# Nanobody variants against a Cytophagales adhesin head domain

The target is a putative auto-transporter adhesin head GIN domain-containing protein from Cytophagales.

Target sequence: MKTSVSGSGKVMAADLVTEKCEVRISGSGDVEVNVQEELTSKISGSGDIRYKGEPKRVNNHSSGSGSVRKM

Starting nanobody, numbered sequentially along the chain: EVQLVESGGGLVQPGGSLRLSCAASGRTFSIYQMGWFRQAPGQEREFVALIQISTGYADYSDSAKGRFTISRDNAKNTVYLQMNSLKPEDTGVYFCAAIIRTYGRYSYWGQGTQVTVSS

Predicted starting complex, target first:
Amino acid sequence: MKTSVSGSGKVMAADLVTEKCEVRISGSGDVEVNVQEELTSKISGSGDIRYKGEPKRVNNHSSGSGSVRKM
Amino acid sequence: EVQLVESGGGLVQPGGSLRLSCAASGRTFSIYQMGWFRQAPGQEREFVALIQISTGYADYSDSAKGRFTISRDNAKNTVYLQMNSLKPEDTGVYFCAAIIRTYGRYSYWGQGTQVTVSS
């Protein structure tokens, strides 16, 4: 699954079980996902990603203050 | 706390190679992921590569794929970035960074090491 948010939008997809997710945030948006194998996050800004599941890989590409955290 | 110290930067001709090192000290057992970022003057800090400490799984930016390799030596608490086929656009300060599990972001950063690729 690939999803992206610009600005302060929200994607609340924690009820949709996926194997692999790529999440891109530009700005301060919030994203919730459910991922079982791999999560890749690309945040430009201060947005946050929260995830359910037990992914084997959480690839954080972001240098800023945005976070990727398990729910 | 965690402290990170980069080394291995320098001046190199286009097409050349450098190997960067990032030595971690302090509470290194809490480190979940380490990465390399770079910053050219007037530019934002850019993702280059990451490695998951427990598994050795690596991921790369598009510009690094095929030229750079990130690796680890857990016994030494050190991560390496082998940079081959260097180009002038690779010039910048290279920073090592670490995520501990509770923060979910790169919360510890080194001071940086300068890499200059000049023709």
């Amino acid at each position: 699954m690939k999803t992206s948010v610009s600005g302060s939008g929200k994607v609340m997809a924690a009820d949709l079980v996926t194997e692999k997710c790529e999440v891109r945030i530009s700005g301060s948006g919030d994203v919730e996902v459910n991922v079982q194998e791999e999560l890749t996050s690309k945040i430009s800004g201060s947005g946050d990603i929260r995830y359910k599941g037990e992914p084997k890989r959480v690839n954080n590409h972001s240098s800023g203050s945005g976070s990727v955290r398990k729910m | 706390e965690v402290q990170l110290v980069e080394s291995g930067g320098g001046l190199v001709q286009p097409g050349g190679s450098l190997r960067l090192s990032c030595a971690a000290s302090g509470r290194t057992f809490s480190i979940y992921q380490m990465g390399w970022f770079r910053q050219a003057p007037g530019q934002e800090r850019e993702f280059v590569a990451l490695i998951q400490i427990s598994t050795g799984y690596a991921d790369y930016s598009d510009s690094a794929k095929g030229r750079f390799t990130i690796s680890r030596d857990n016994a030494k608490n050190t991560v390496y970035l082998q940079m081959n086929s260097l180009k002038p656009e690779d010039t910048g300060v290279y920073f090592c960074a670490a995520i501990i599990r509770t923060y979910g972001r790169y919360s510890y950063w080194g001071q940086g090491t300068q890499v200059t690729v000049s023709s």

All structures and outcomes here come from computed predictions of the interface, not from measurements.

## 1. Phe29Ser, Gln33Arg, Ser54Arg and Tyr103Arg

How would affinity compare with the starting design, our first reference, after these swaps? In CDR1, Gln33 hydrogen-bonds to the backbone of target Val58 and Asn60. Tyr103 in CDR3 grazes target Ser67 and Arg69, while Phe29 and Ser54 make no lasting contact.

Prediction: Much lower affinity, with no reliable binding pose. Losing Gln33's bonds may matter, as may adding three positive charges against a surface bearing arginines.

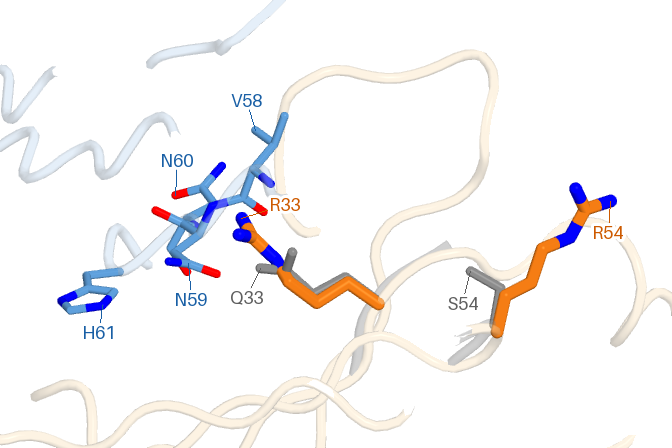
Gln33Arg and Ser54Arg overlaid on the reference pose near target Val58 to His61, with old side chains gray, new ones orange and target residues blue. Only one of the repeated predictions is pictured each time, with dashes for its possible hydrogen bonds; the text follows the consensus of the predictions, so the two can differ.

## 2. Leu50Pro and Tyr106Leu

How would you describe the impact of this pair? Leu50 in CDR2 rests against target Asn59 and Asn60. Tyr106 in CDR3 lies against that same Asn60 and hydrogen-bonds to its backbone.

Prediction: Strongly negative, most likely, and the binder cannot be placed with confidence. Proline may distort its strand, and leucine cannot supply the tyrosine's hydrogen bond.

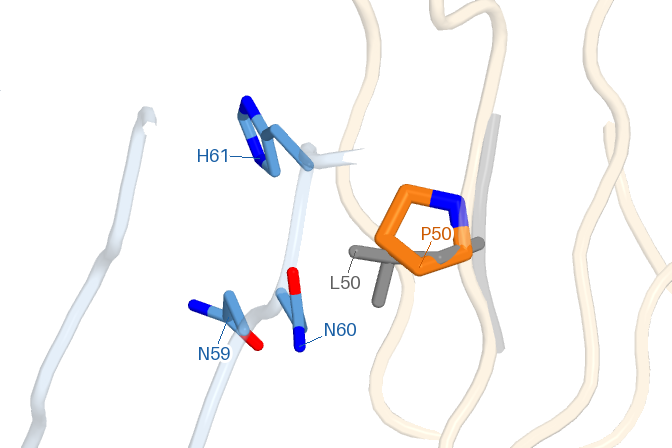
Leu50Pro overlaid on the reference pose beside target Asn59, Asn60 and His61.

## 3. Ile99Leu and Thr102Gly

Should this variant bind worse than the reference? Both positions are in CDR3, where Ile99 sits against target Asn60 and Thr102 brushes target Arg69.

Prediction: No, it should bind better, and it becomes the reference. Both contacts persist, and binder Tyr32 gains a hydrogen bond to the backbone of target Val58. A more flexible loop or a better-fitting leucine might let the binder settle differently, but the two effects cannot be separated.

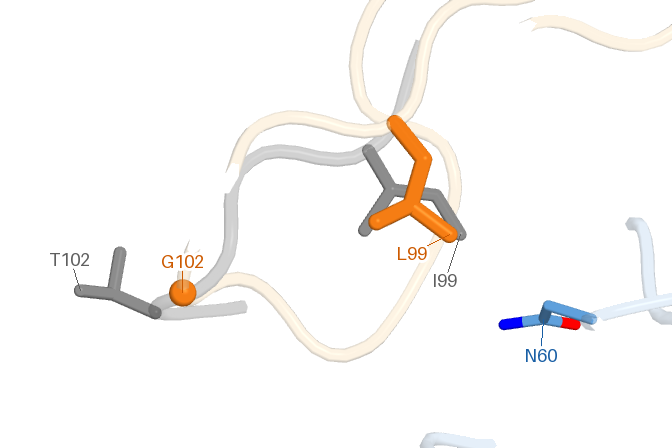
Ile99Leu and Thr102Gly, shown with target Asn60.

## 4. Tyr32Gln, Gly104Lys, Arg105His and Tyr106Gly

Should I expect these swaps to boost binding? Tyr32 bonds to the backbone of target Val58. In CDR3, Gly104 uses its backbone to hydrogen-bond with target Asn60 and the backbone of Val68. Arg105 leans on target Ser65, and Tyr106 holds target Asn60.

Prediction: No, expect a steep decline, with no dependable pose. Lysine may crowd the close backbone pairing at 104, while glycine at 106 removes both a ring and a hydrogen bond.

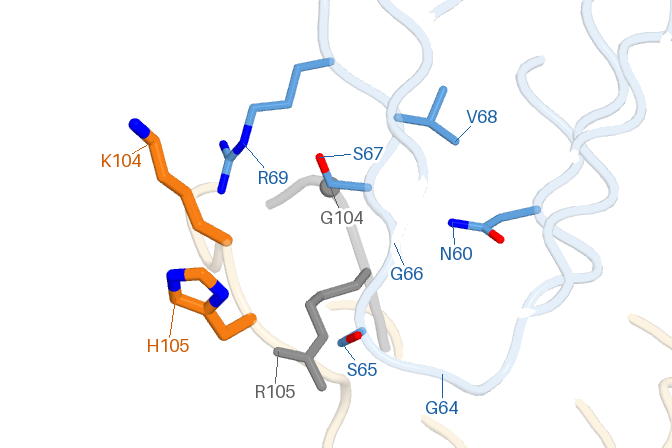
Gly104Lys and Arg105His overlaid on the reference pose near target Asn60 and Gly64 to Arg69.

## 5. Gly104Ile and Tyr106Thr

Briefly, what do these two do to binding? Gly104 pairs with the backbone of target Val68, and both old residues hydrogen-bond to target Asn60.

Prediction: They impair it severely, leaving the pose uncertain. Branched isoleucine may not fit where glycine does, and threonine is probably too short to replace tyrosine.

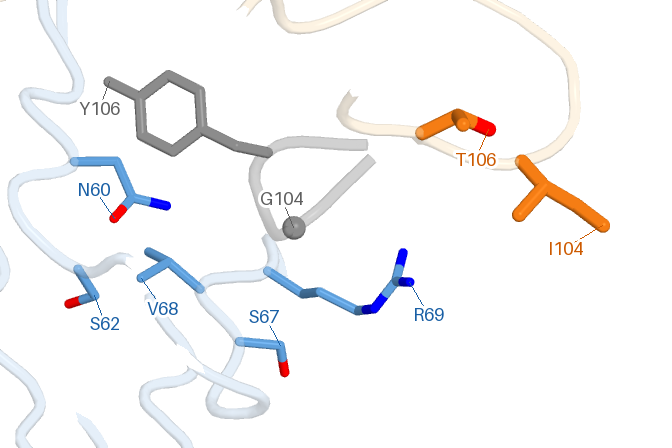
Gly104Ile and Tyr106Thr overlaid on the reference pose near target Asn60, Ser62 and Ser67 to Arg69.

## 6. Gln33Asn, Tyr57Asp, Gly102Gln and Gly104Ile

What's the verdict on this set? Binder Tyr57, in CDR2, hydrogen-bonds to target Glu38 and lies along target Arg57. Gln33 and Gly104 bond to target Val58, Asn60 and Val68 between them, and Gly102 skims target Arg69.

Prediction: Very unfavourable, with much weaker binding and no credible pose. Asparagine may fall short of Gln33's partners, and isoleucine may obstruct backbone pairing, but no single swap can be blamed.

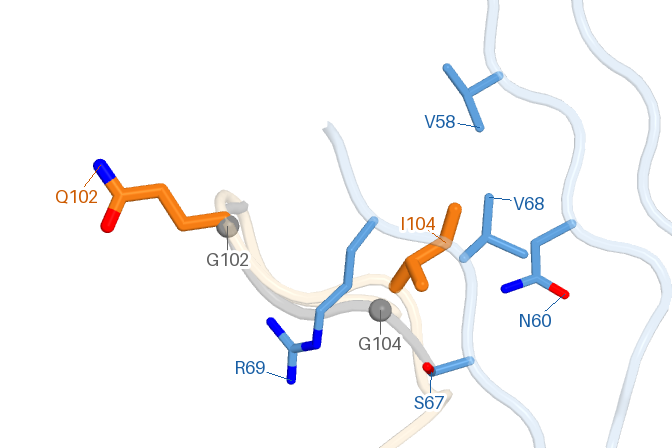
Gly104Ile and Gly102Gln overlaid on the reference pose near target Val58, Asn60 and Ser67 to Arg69.

## 7. Gln52His

Imagine a binder differing from the reference only by Gln52His: how would its affinity compare? Gln52 in CDR2 touches target Arg57 and hydrogen-bonds to target Asn59.

Prediction: Higher affinity, so this swap is carried forward. Histidine keeps both interactions, so the contacts alone do not explain the gain. Its flat, less flexible ring may sit better against the arginine.

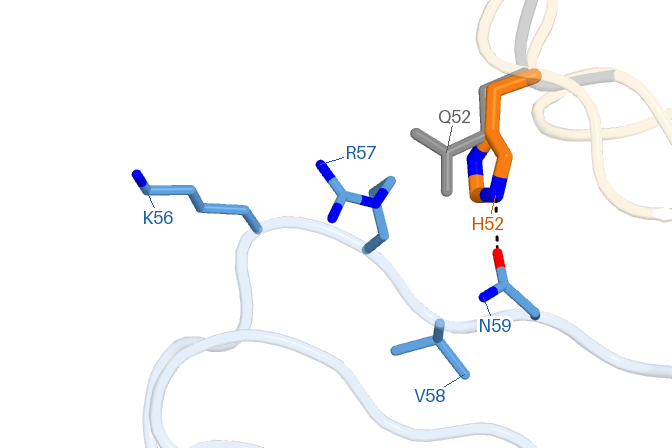
Gln52His beside target Lys56, Arg57, Val58 and Asn59.

## 8. Tyr57Met, Gly102Ile, Gly104Phe and Arg105Trp

What impact would these swaps have? Tyr57 engages target Glu38 and Arg57. In CDR3, Gly102 grazes target Arg69, Gly104 bonds to target Asn60 and Val68, and Arg105 meets target Ser65.

Prediction: Heavily negative, most likely, and no clear pose emerges. Three bulky hydrophobic side chains probably suit this closely fitted, polar patch poorly, and methionine gives up the bond to target Glu38.

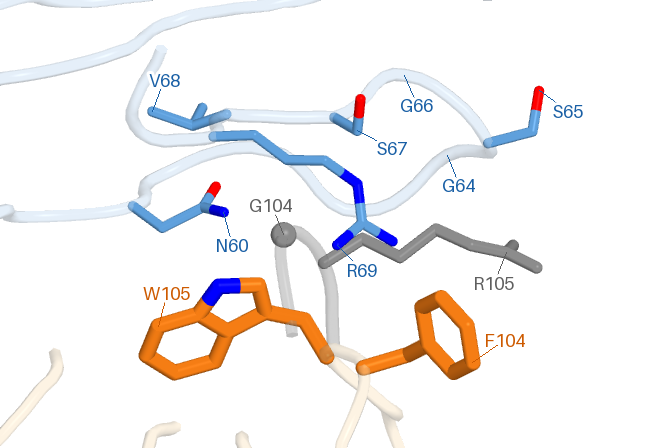
Arg105Trp and Gly104Phe overlaid on the reference pose near target Asn60 and Gly64 to Arg69.

## 9. Tyr103Ser and Tyr106Phe

Should this variant bind worse than the reference? Tyr103 now lightly touches target Val68, while Tyr106 covers target Asn60 and bonds to its backbone.

Prediction: Yes, worse than the reference. Ser103 gains a backbone hydrogen bond to target Arg69. Phe106 still rests against target Asn60 but has no hydroxyl to bond with, and binder Gln33 also loses its bond to that residue. Those two losses plausibly outweigh the gain.

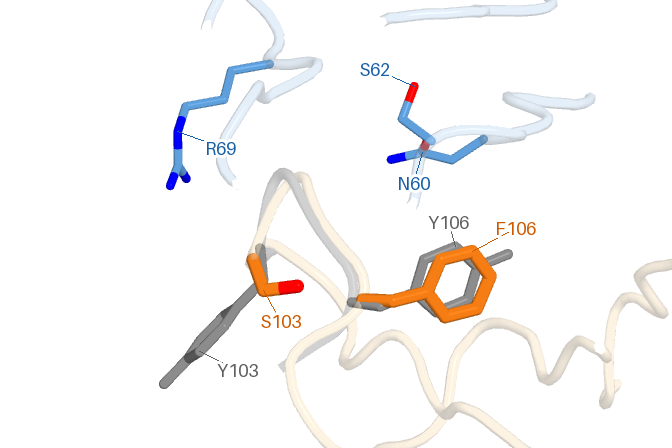
Tyr106Phe and Tyr103Ser with target Asn60, Ser62 and Arg69.

## 10. Tyr32Trp, Tyr57Asn, Asp59Tyr and Gly104Ser

Should I expect a boost here? All four old residues hydrogen-bond to the target: Tyr32 to Val58, Tyr57 to Glu38, Asp59 in CDR2 to His61, and Gly104 to Asn60 and Val68.

Prediction: No, expect a large decline, without a trustworthy pose. Even serine may be too large at 104, although disturbing four bonding sites together leaves the cause open.

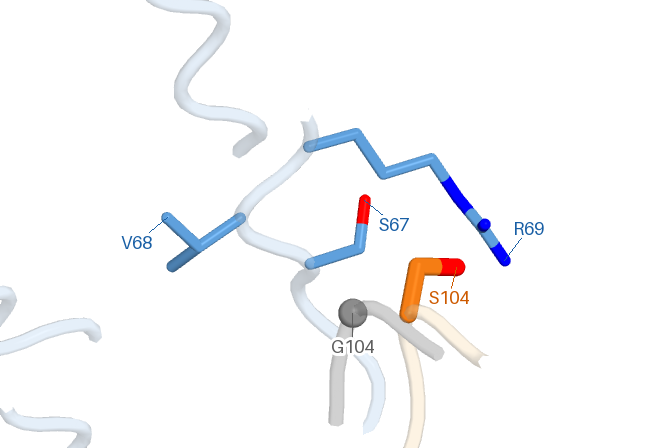
Gly104Ser overlaid on the reference pose beside target Ser67, Val68 and Arg69.

## 11. Leu99Glu and Tyr106Asn

Briefly, how does this pair affect binding? Both sit by target Asn60, which Leu99 now only brushes and Tyr106 both covers and hydrogen-bonds.

Prediction: It impairs binding greatly, and the pose is unresolved. Glutamate may put a charge in a sheltered spot, while asparagine lacks tyrosine's reach and broad surface.

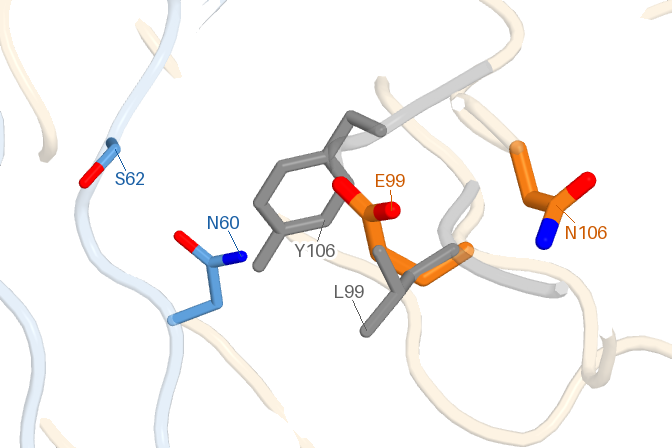
Tyr106Asn and Leu99Glu overlaid on the reference pose near target Asn60 and Ser62.

## 12. Leu50Ala and Asp59Lys

What's the verdict on these CDR2 swaps? Leu50 lies against target Asn59 and Asn60, and binder Asp59 hydrogen-bonds to target His61.

Prediction: Distinctly unfavourable, with far weaker binding and no settled pose. Alanine probably leaves a gap, and lysine reverses the charge and cannot accept a hydrogen bond from the histidine.

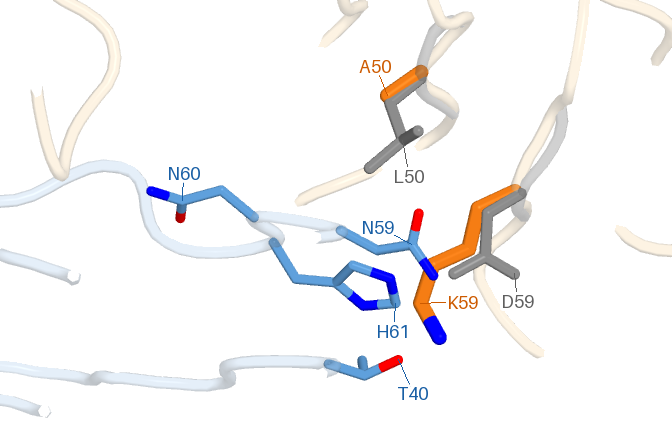
Asp59Lys and Leu50Ala overlaid on the reference pose near target Thr40 and Asn59 to His61.

## 13. Arg105Asn

If only Arg105Asn separates a variant from the reference, how does affinity compare? Arg105 rests against Ser65 in a target loop rich in serine and glycine.

Prediction: Far lower affinity, with no reliable placement. One modest contact hardly explains so large a drop. Asparagine may cover the target loop too poorly or change the shape of CDR3.

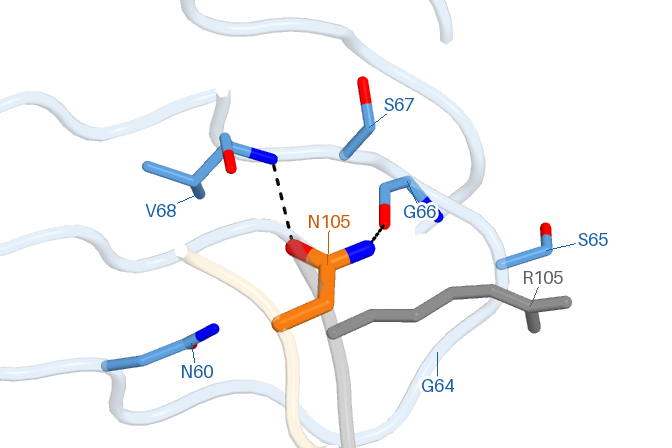
Arg105Asn near target Asn60 and Gly64 to Val68.

## 14. Tyr57Ala

How would you describe the impact of this swap? Binder Tyr57 bonds to target Glu38 and lies alongside target Arg57.

Prediction: Very negative, most likely, with the pose left in doubt. A methyl group can neither bond to the glutamate nor offer the arginine much, suggesting that this position needs a side chain that engages the target.

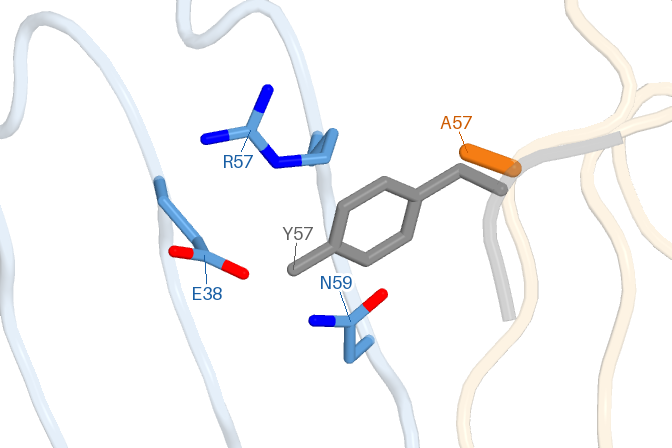
Tyr57Ala with target Glu38, Arg57 and Asn59.

## 15. Tyr32Met, Tyr57Asp, Tyr103Asp and Arg105His

Should this combination bind worse than the reference? Tyr32 bonds to the backbone of target Val58, and Tyr57 engages target Glu38 and Arg57. Tyr103 skims target Val68, and Arg105 meets target Ser65.

Prediction: No, it should bind better, and all four swaps enter the reference. Asp57 gives up the Glu38 bond but forms a salt bridge with target Arg57, and binder Asp59 regains contact with target Asn59. Asp103 grazes target Arg69, His105 lightly touches target Asn60 and Gly64 to Gly66, and Met32 has no lasting contact.

Acidic groups facing two target arginines are a plausible reason, though no swap is isolated. Tyr57Asp and Arg105His also appear in variants 6 and 4 respectively, whose poor predictions may therefore stem from accompanying swaps, such as those at Gly104.

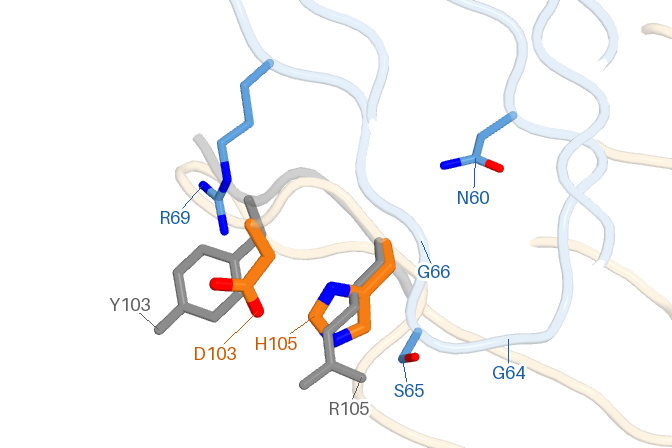
Arg105His and Tyr103Asp near target Asn60, Gly64 to Gly66 and Arg69.

## 16. Gln33Leu

Should I expect Gln33Leu to boost binding? Gln33 hydrogen-bonds to the backbone of target Val58 and Asn60.

Prediction: No, expect a sharp decline and no convincing pose. Leucine is similar in size but its side chain cannot hydrogen-bond, so the target's backbone groups probably lose their partner.

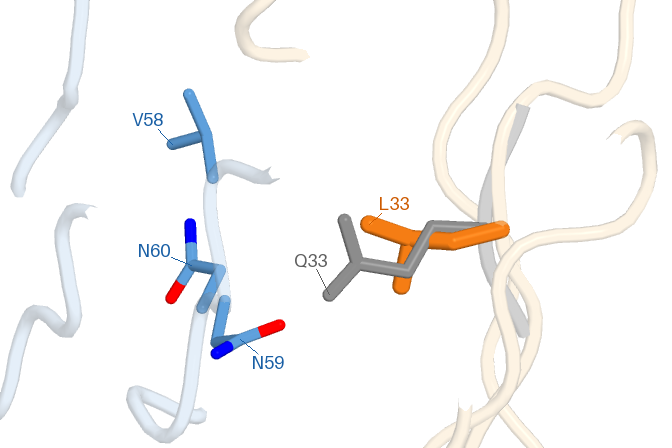
Gln33Leu overlaid on the reference pose beside target Val58, Asn59 and Asn60.

## Which design comes out best?

Variant 15 does, carrying Tyr32Met, Gln52His, Tyr57Asp, Ile99Leu, Thr102Gly, Tyr103Asp and Arg105His. It is predicted to bind far better than the starting design, with moderate confidence in the modelled interface.

Final sequence: EVQLVESGGGLVQPGGSLRLSCAASGRTFSIMQMGWFRQAPGQEREFVALIHISTGDADYSDSAKGRFTISRDNAKNTVYLQMNSLKPEDTGVYFCAALIRGDGHYSYWGQGTQVTVSS

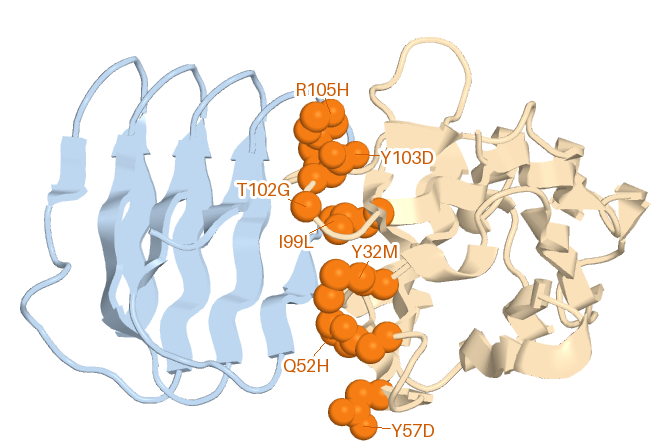
The whole final complex, with the target pale blue, the binder pale orange and side chains that differ from the start as orange spheres.

## What does this target want from a binder?

The predictions favor hydrogen bonds to the target's exposed backbone. Binder Gln33 reaches target Val58 and Asn60, Tyr106 bonds to Asn60, and Gly104 pairs with target Val68, while the backbone of Gly102 bonds to target Arg69. Every variant replacing Gln33, Gly104 or Tyr106 fares worse, though only Gln33 is changed alone.

In CDR2, they favor polar partners: His52 for target Arg57 and Asn59, aspartate or tyrosine at 57 for target Arg57, and Asp59 for target His61. Leu50 and Leu99 provide nonpolar contact with target Asn59 and Asn60 respectively. Framework Phe37, Arg45, Phe47 and Trp109, never varied, cover target His61 to Ser63.

The clearest swaps to avoid are leucine at 33, alanine at 57 and asparagine at 105, where arginine and histidine both appear acceptable. Combined swaps also caution against any side chain at 104, losing the hydroxyl at 106, and adding positive charge near this arginine-bearing surface.